# Side-chain swaps in an antibody Fv against a DUF6966 protein

## The starting design

The target is a DUF6966 domain-containing protein from Bacteroidota, possibly a single domain of it.

Target sequence: MTELQDKLIEELQNLTDLLDKYDVKNWSLTFSKIQKMIDNGDKRGIDSLKNVRGGMGSFTDLVICQINGHRIMKNEEDYANTELIRLGNLVFNTADKLNREINKNSA

Starting heavy and light variable domains: VH: EVKLLESGGGLVQPGGSQKLSCAASGFTFSEYFMSWVRQAPGKGLEWIGEIGRSGKYTNYTPSLKDKFIISRDNAKNTLYLQMSKVRSEDTALYYCARQLSAHSEYWGQGTTLTVSS VL: DIVMTQAAFSNPVTLGTSASISCRSSKSLDGQIFGILLYWYLQKPGQSPQLLIYQVSKRASGVPDRFSSSGSGTDFTLRISRVEAEDVGVYYCAQFSDGAYTFGGGTKLEIK

Computed backbone of the complex, before any changes:
């Protein structure tokens, strides 16, 4: 298991923990499935990460808030969404690095 | 109510090792990412790295990655910074901080490490 | 590594007037997928840093509305309207991208 692969698994765990805390079930399940793929060495997990980024209703449009039906107090929304940005950026940056490494055959 | 108290600084010889501690109280320590930040005399702030809630995830400034080890003991509400092969440029005030990325952020008062030449 | 550059703010300001502090990144921060994580801190003499602004333009809890911040790309600005005596200190910008926090060198604000 590569250093980047291990790092991605832990970053996905941090992201799913945040989503679980506020009961964001659909996305928590999605990233948990991707984490299992990465943990098993299934590189289709990286492709699945790319696919959550685009389009209307995508993960990049997620706002954790009561109005969207999430289990969160209003005074926690700024914390939760700031952390969502940070942890999301970490996951996708590491995934991009890992994808580049795999596709170039690490020459 | 939130309190972070760094300790373990002092005078150290070049090439030596040092372990800094940060005692946390007034919040549920295990629910927060923790960071170390240092400030050399008369200089700006430098992020050393962070540690995730369980202690399994660490993330460091790339140029410092091999010099520092961040760890935590959630049963003791304590954050640690292990340093090896210290040099004069490691002389600084070392802060621990809670959750740097959001408005729930809190900083300790720091502990000073002085590396004699 | 992304370098954050701050021009030294050497001119003392008169109480009650406005001040601006600039911060420039060595690389555009617009490329972050989920948003720009840019921060402003105040370090008063002898004190730990205090968060003023997060996520480019959001004020931290307890920070007066006379502090504001804006910017994109490589250029970010902290503005202080109606400067008060307790605003004296060193202002740092910081960013989180590419897996690391990086701080600017700081800009000292002085009162006439």
């Amino acid at each position: 298991m590569t250093e980047l692969q291990d790092k991605l698994i832990e970053e996905l765990q941090n992201l799913t923990d945040l989503l679980d805390k506020y009961d964001v079930k659909n996305w928590s399940l999605t990233f948990s499935k991707i984490q299992k793929m990465i943990d098993n060495g299934d590189k289709r997990g990286i492709d699945s990460l790319k696919n959550v980024r685009g389009g209307m209703g995508s993960f990049t449009d997620l706002v954790i808030c009561q109005i969207n039906g999430h289990r969160i107090m209003k005074n926690e929304e700024d914390y939760a969404n700031t952390e969502l940005i940070r942890l999301g950026n970490l996951v996708f940056n590491t995934a991009d690095k890992l994808n580049r490494e795999i596709n170039k055959n690490s020459a | 109510e939130v309190k972070l108290l760094e300790s373990g600084g002092g005078l150290v010889q070049p090439g030596g090792s040092q372990k800094l501690s940060c005692a946390a109280s007034g919040f549920t320590f295990s629910e927060y990412f923790m960071s170390w930040v240092r400030q050399a005399p008369g200089k700006g702030l430098e992020w050393i790295g962070e540690i995730g809630r369980s202690g399994k995830y660490t993330n460091y400034t790339p140029s410092l990655k091999d010099k520092f080890i961040i760890s935590r003991d959630n049963a003791k509400n304590t954050l640690y910074l292990q340093m090896s092969k210290v040099r004069s440029e490691d002389t600084a005030l070392y802060y621990c901080a809670r959750q740097l990325s959001a408005h729930s952020e809190y900083w300790g008062q720091g502990t000073t490490l002085t590396v004699s030449s | 590594d992304i370098v954050m550059t701050q021009a030294a703010f050497s001119n003392p300001v008169t109480l009650g007037t406005s001040a601006s502090i600039s911060c420039r990144s060595s690389k555009s921060l617009d490329g972050q997928i989920f948003g720009i994580l840019l921060y402003w801190y105040l370090q008063k003499p002898g004190q730990s840093p205090q968060l003023l602004i997060y996520q480019v333009s959001k004020r931290a809890s307890g920070v007066p509305d006379r502090f504001s911040s804006s910017g994109s790309g490589t250029d970010f600005t902290l503005r202080i309207s109606r400067v008060e005596a307790e605003d004296v200190g060193v202002y740092y910008c910081a960013q989180f991208s590419d897996g690391a926090y990086t701080f600017g060198g700081g800009t000292k604000l002085e009162i006439k």

Numbering runs sequentially along each chain, not by an antibody scheme. All structures and outcomes here come from computation, not experiment.

The Fv sits on a helical face of the target. Heavy CDR-H2 meets target K7, E10 and E11, while CDR-H3 lies against D78, Y79 and E83. Light CDR-L1 covers target I85, N89 and F92. Between the chains, target R86 forms a salt bridge with heavy E50 and rests against heavy F33, light L37 and light F96.

Each mutant is compared with the parent, meaning the best design so far.

## Heavy Y to L at position 57

What happens when leucine replaces this CDR-H2 tyrosine?

Prediction: The mutant is a better predicted binder and becomes the parent. Tyrosine packs against target E10 and E11 and hydrogen-bonds to E11. Leucine keeps the packing without the bond, and heavy K56 now reaches target E10. A smaller nonpolar group may fit the glutamates' carbon stems more comfortably.

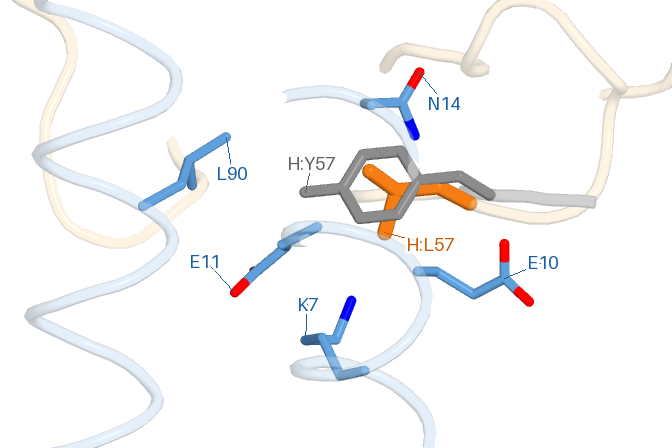
Heavy Y to L at position 57, old side chain gray and new orange, with target K7, E10, E11 and N14 in blue. Each close-up shows one of several predicted models, with close polar atoms joined by dashes; the text goes by what most predictions agree on, which may be fewer bonds.

## Light I to P at position 33

How does proline fare in CDR-L1?

Prediction: This swap gives a better predicted binder and is carried forward. Isoleucine lies against target R53 and F92, with a backbone hydrogen bond to N89; proline rests on N89, F92 and N93. Light Q32 gains a hydrogen bond to target N93, light F34 reaches target R53, and heavy R53 bonds through its backbone to target N14, while heavy S101 leaves target R86. The gain may owe more to these adjustments than to the ring itself.

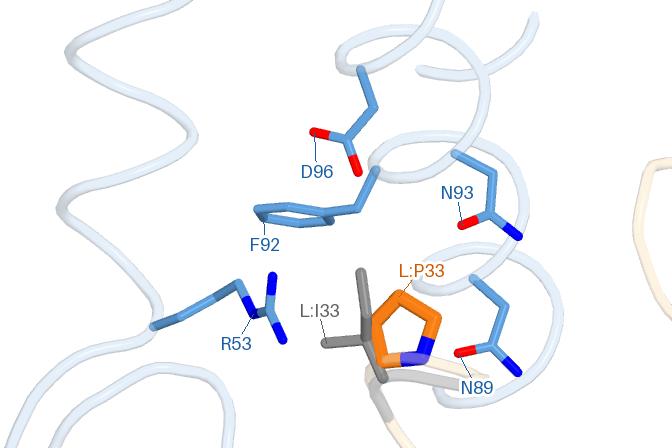
Light I to P at position 33, with target R53, N89, F92 and N93.

## Heavy N to G at position 59

What does removing this CDR-H2 side chain do?

Prediction: The result is a poorer predicted binder, so the parent stays. Asparagine hydrogen-bonds to target K7, whereas glycine makes no lasting contact. Heavy Y32 also loses target Y79, and heavy R53 loses target N14 and D17. The asparagine may help position the heavy chain.

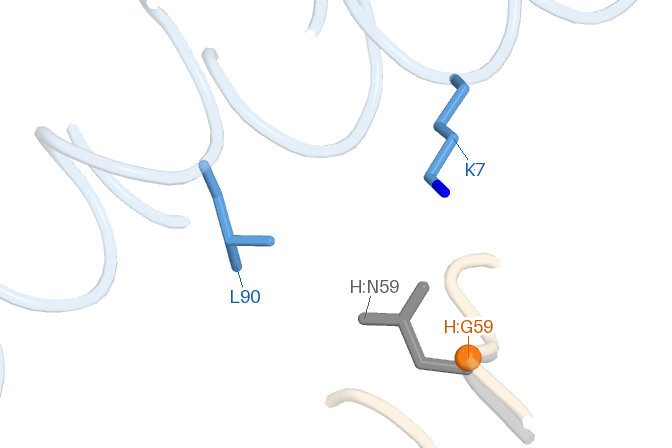
Heavy N to G at position 59, with target K7 and L90.

## Heavy N to E at position 59

And glutamate at the same position?

Prediction: This mutant is a far poorer predicted binder and is dropped. The hydrogen bond to target K7 becomes a salt bridge, and heavy R53 and S54 gain polar contacts. However, heavy Y32 and F33 lose their packing on target Y79 and L87, respectively, and heavy R53 loses its backbone bond to target N14. The longer, charged side chain may shift the heavy chain at a cost that new bonds cannot repay.

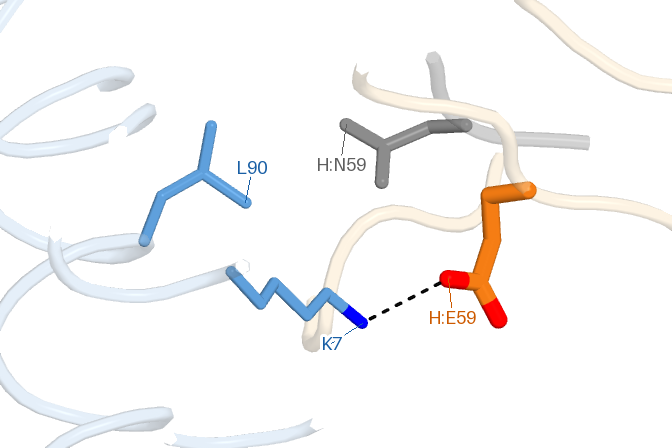
Heavy N to E at position 59, with target K7 and L90.

## Light F to I at position 34

How does isoleucine compare with this CDR-L1 phenylalanine?

Prediction: It is about as good a predicted binder, and the parent is kept. Isoleucine retains packing on target F59, I85, G88, N89 and F92, plus the backbone bond to N89. It gives up target T60 and R53, though light P33 picks up the latter. This patch seems to accept nonpolar bulk with or without a ring.

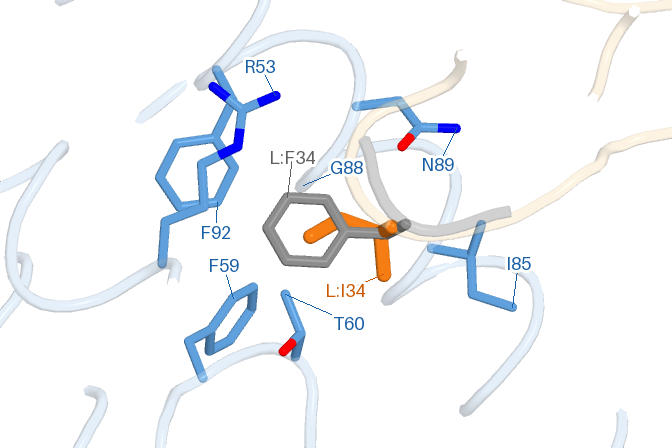
Light F to I at position 34, with target F59, T60, I85, N89 and F92.

## Heavy K to R at position 56

What follows from exchanging positive side chains in CDR-H2?

Prediction: Predicted binding hardly moves, so lysine stays. Both residues pack against target E10, and arginine adds a salt bridge to it. Such a pair may gain little because it must compete with water.

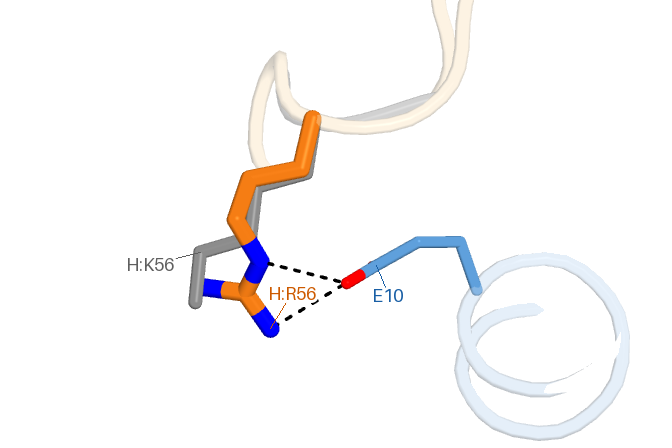
Heavy K to R at position 56, with target E10.

## Light P to R at position 33

How does arginine do at this CDR-L1 position?

Prediction: Arginine makes a poorer predicted binder and is not kept. Where proline rests on target N89, F92 and N93, arginine packs against R53 and F92, bonds to N89 through its backbone and forms a salt bridge with D96. It also puts positive charge beside target R53, and that repulsion plausibly outweighs the new bridge.

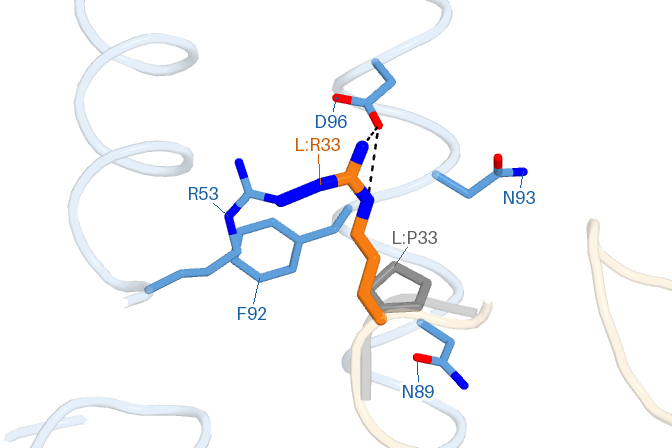
Light P to R at position 33, with target R53, N89, F92 and D96.

## Heavy S to Y at position 101

What does a larger residue do here in CDR-H3?

Prediction: A poorer predicted binder results, and serine remains. The parent's serine has no stable target contact. Tyrosine packs against target R86, but heavy Y32 loses target Y79, and heavy R53 loses target N14 and D17. The added bulk may push neighboring loops out of place.

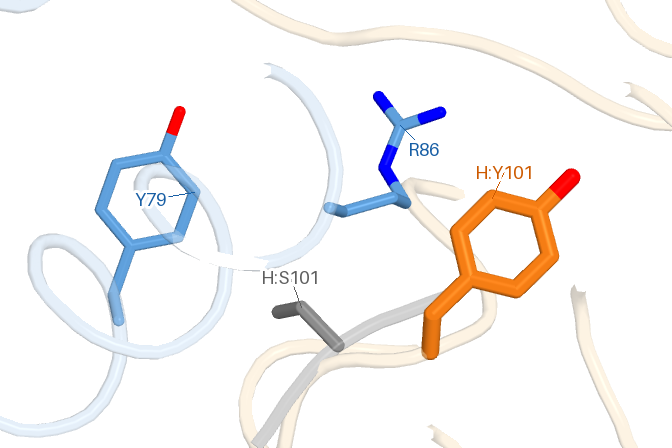
Heavy S to Y at position 101, with target Y79 and R86.

## Heavy R to F at position 53

How does phenylalanine fare in place of this CDR-H2 arginine?

Prediction: The mutant is a better predicted binder and takes over as parent. Arginine packs on target D17 and bonds to N14 through its backbone. Phenylalanine keeps both and adds packing on N14, L18 and L87. Heavy L57 also reaches target N14, and heavy Q99 settles against target E83. The ring probably covers a leucine patch poorly suited to a charged group.

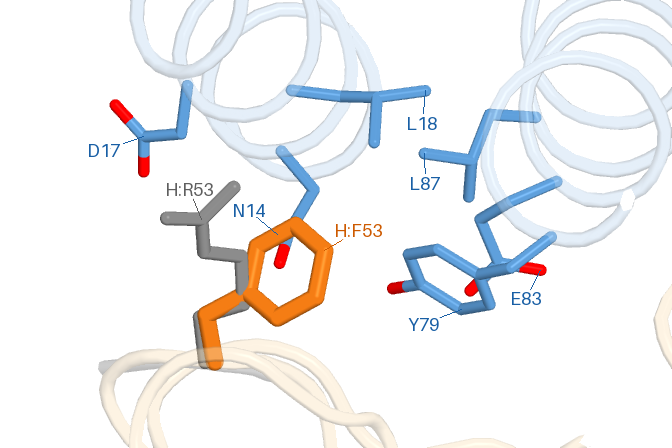
Heavy R to F at position 53, with target N14, D17, L18 and L87.

## Light G to E at position 99

What happens when CDR-L3 gains an acidic side chain?

Prediction: The two designs are comparable predicted binders, so glycine stays. Glycine only grazes target L90. Glutamate packs on it and forms a salt bridge with K7, but sits near the like charge of E11, while light D98 loses its bridge to target K97. Gains and losses may cancel.

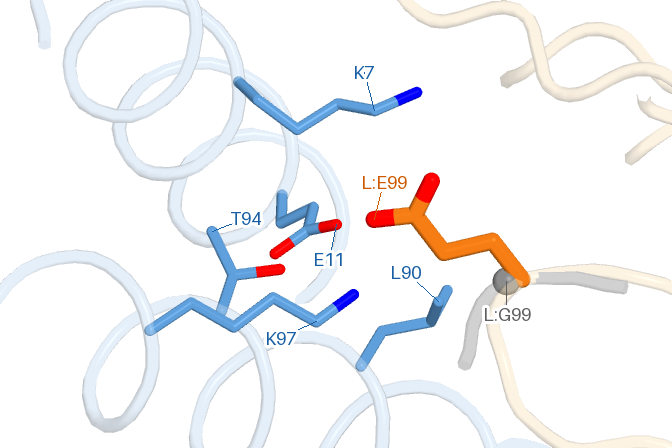
Light G to E at position 99, with target K7, E11, L90 and K97.

## Light G to T at position 99

And threonine in that place?

Prediction: Predicted binding is essentially unchanged, and the parent stands. Glycine's faint touch on target L90 gives way to no consistent contact, and heavy L57 slips off target N14. This position appears to contribute little.

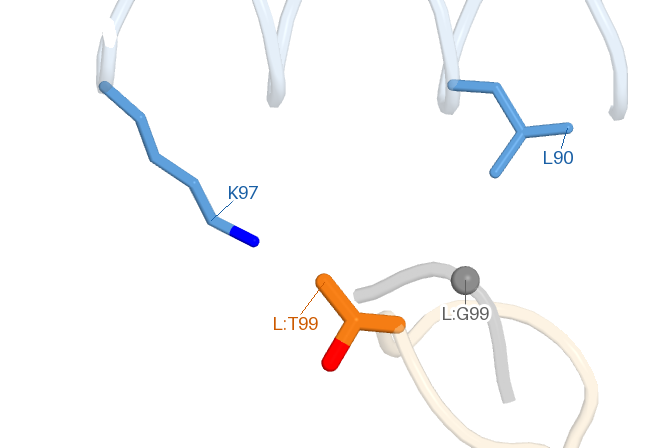
Light G to T at position 99, with target L90 and K97.

## Light P to I at position 33

What does restoring the starting isoleucine do in the current parent?

Prediction: The mutant is neither a better nor a poorer predicted binder, and proline is retained. Proline here packs on target N89, F92 and N93, with a backbone bond to R53. Isoleucine packs on R53 and F92, with a backbone bond to N89. Light D98 replaces light Q32 in bonding to target N93. Proline's earlier advantage may depend on the rest of the design, though the contacts do not show how.

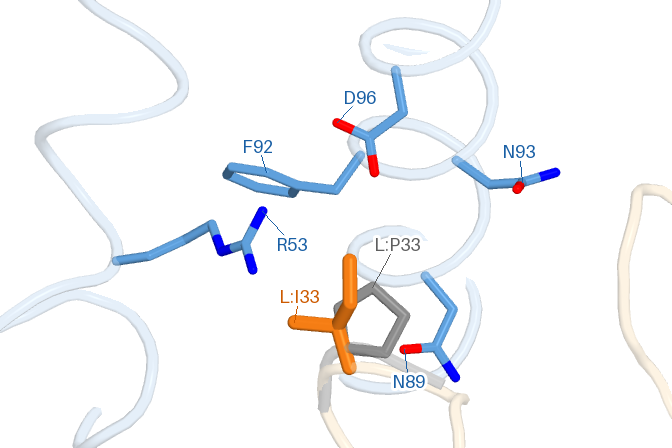
Light P to I at position 33, with target R53, N89, F92 and N93.

## Heavy H to G at position 103

What comes of removing this CDR-H3 histidine?

Prediction: The swap leaves a similar predicted binder and is not adopted. Histidine's packing on target D78 disappears, as does that of heavy Q99 on target E83. Neither seems essential.

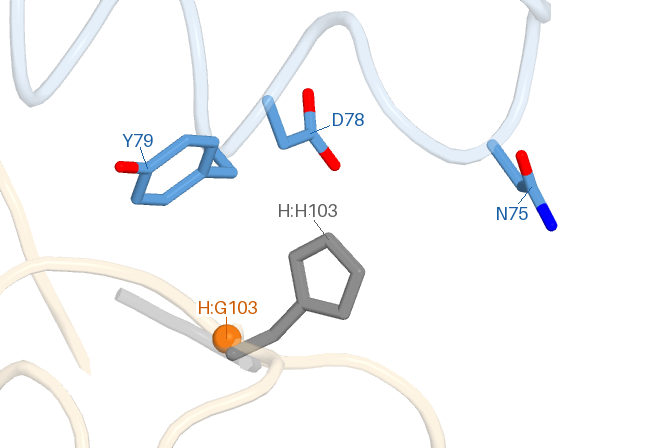
Heavy H to G at position 103, with target N75, D78 and Y79.

## Heavy Q to H at position 99

How does histidine compare with this CDR-H3 glutamine?

Prediction: As a predicted binder, the mutant is level with the parent, which stays. Glutamine packs on target Y79 and E83 and hydrogen-bonds to E83, while histidine holds no contact. The bond may be worth little more than bonding to water.

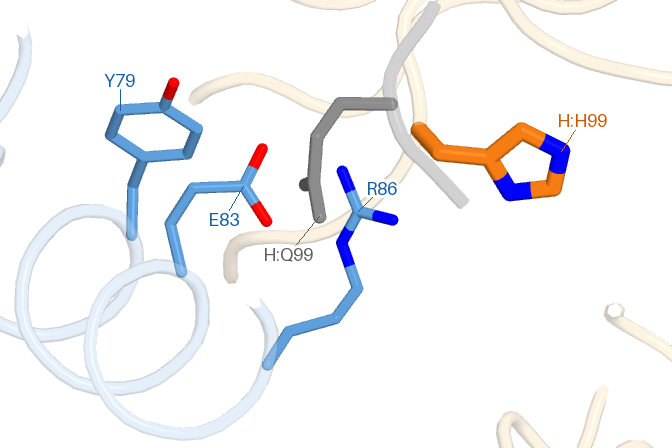
Heavy Q to H at position 99, with target Y79, E83 and R86.

## Light Y to P at position 54

What does proline do at this framework position?

Prediction: There is no clear change in predicted binding, so tyrosine remains. Tyrosine packs against and hydrogen-bonds to target D78. Proline merely brushes target T82, and light Q55 loses its hydrogen bond to that residue. These contacts appear dispensable.

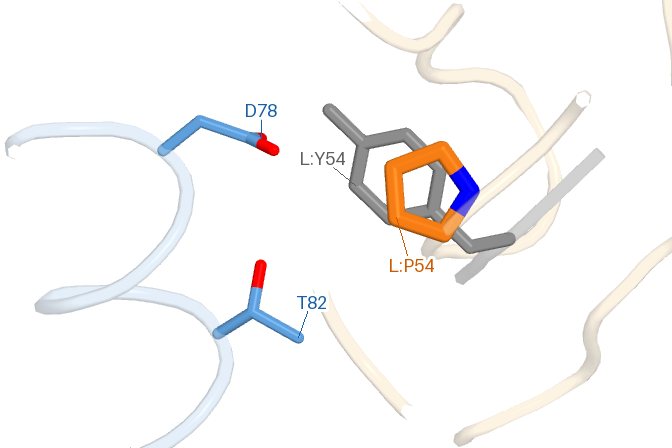
Light Y to P at position 54, with target D78 and T82.

## The final design

The best design carries heavy Y to L at position 57, light I to P at position 33 and heavy R to F at position 53. It is a far better predicted binder than the start, with a confidently modelled interface.

Final sequences: VH: EVKLLESGGGLVQPGGSQKLSCAASGFTFSEYFMSWVRQAPGKGLEWIGEIGFSGKLTNYTPSLKDKFIISRDNAKNTLYLQMSKVRSEDTALYYCARQLSAHSEYWGQGTTLTVSS VL: DIVMTQAAFSNPVTLGTSASISCRSSKSLDGQPFGILLYWYLQKPGQSPQLLIYQVSKRASGVPDRFSSSGSGTDFTLRISRVEAEDVGVYYCAQFSDGAYTFGGGTKLEIK

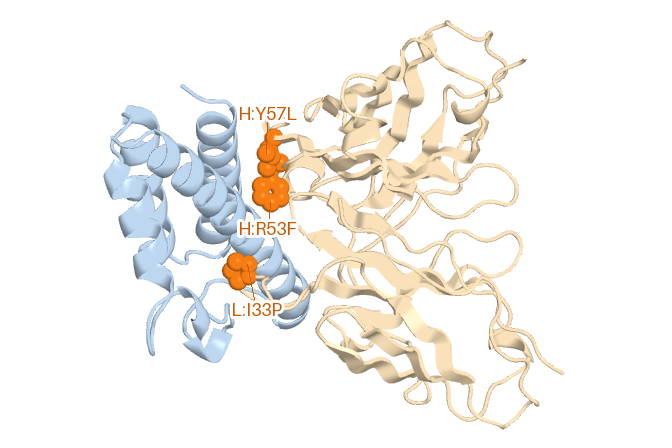
The final complex, target pale blue and binder pale orange, with side chains that differ from the start as orange spheres.

## What this target wants

The predictions favor nonpolar packing from CDR-H2: phenylalanine at heavy 53 over target L18 and L87, and leucine at heavy 57 against target E10 and E11. At heavy 59, facing target K7, they prefer neutral, polar asparagine to glycine and especially to glutamate.

Around target F92, they accept proline or isoleucine at light 33 and phenylalanine or isoleucine at light 34. Heavy E50, heavy F33, light L37 and light F96 surround target R86 in both the starting and final models, but their importance is untested. Heavy 56, 99 and 103 and light 54 and 99 tolerate the swaps tried.

The predictions argue against positive charge at light 33, beside target R53, and against tyrosine's bulk at heavy 101. They also discourage adding salt bridges for their own sake: no mutant whose new side chain forms one is a better predicted binder.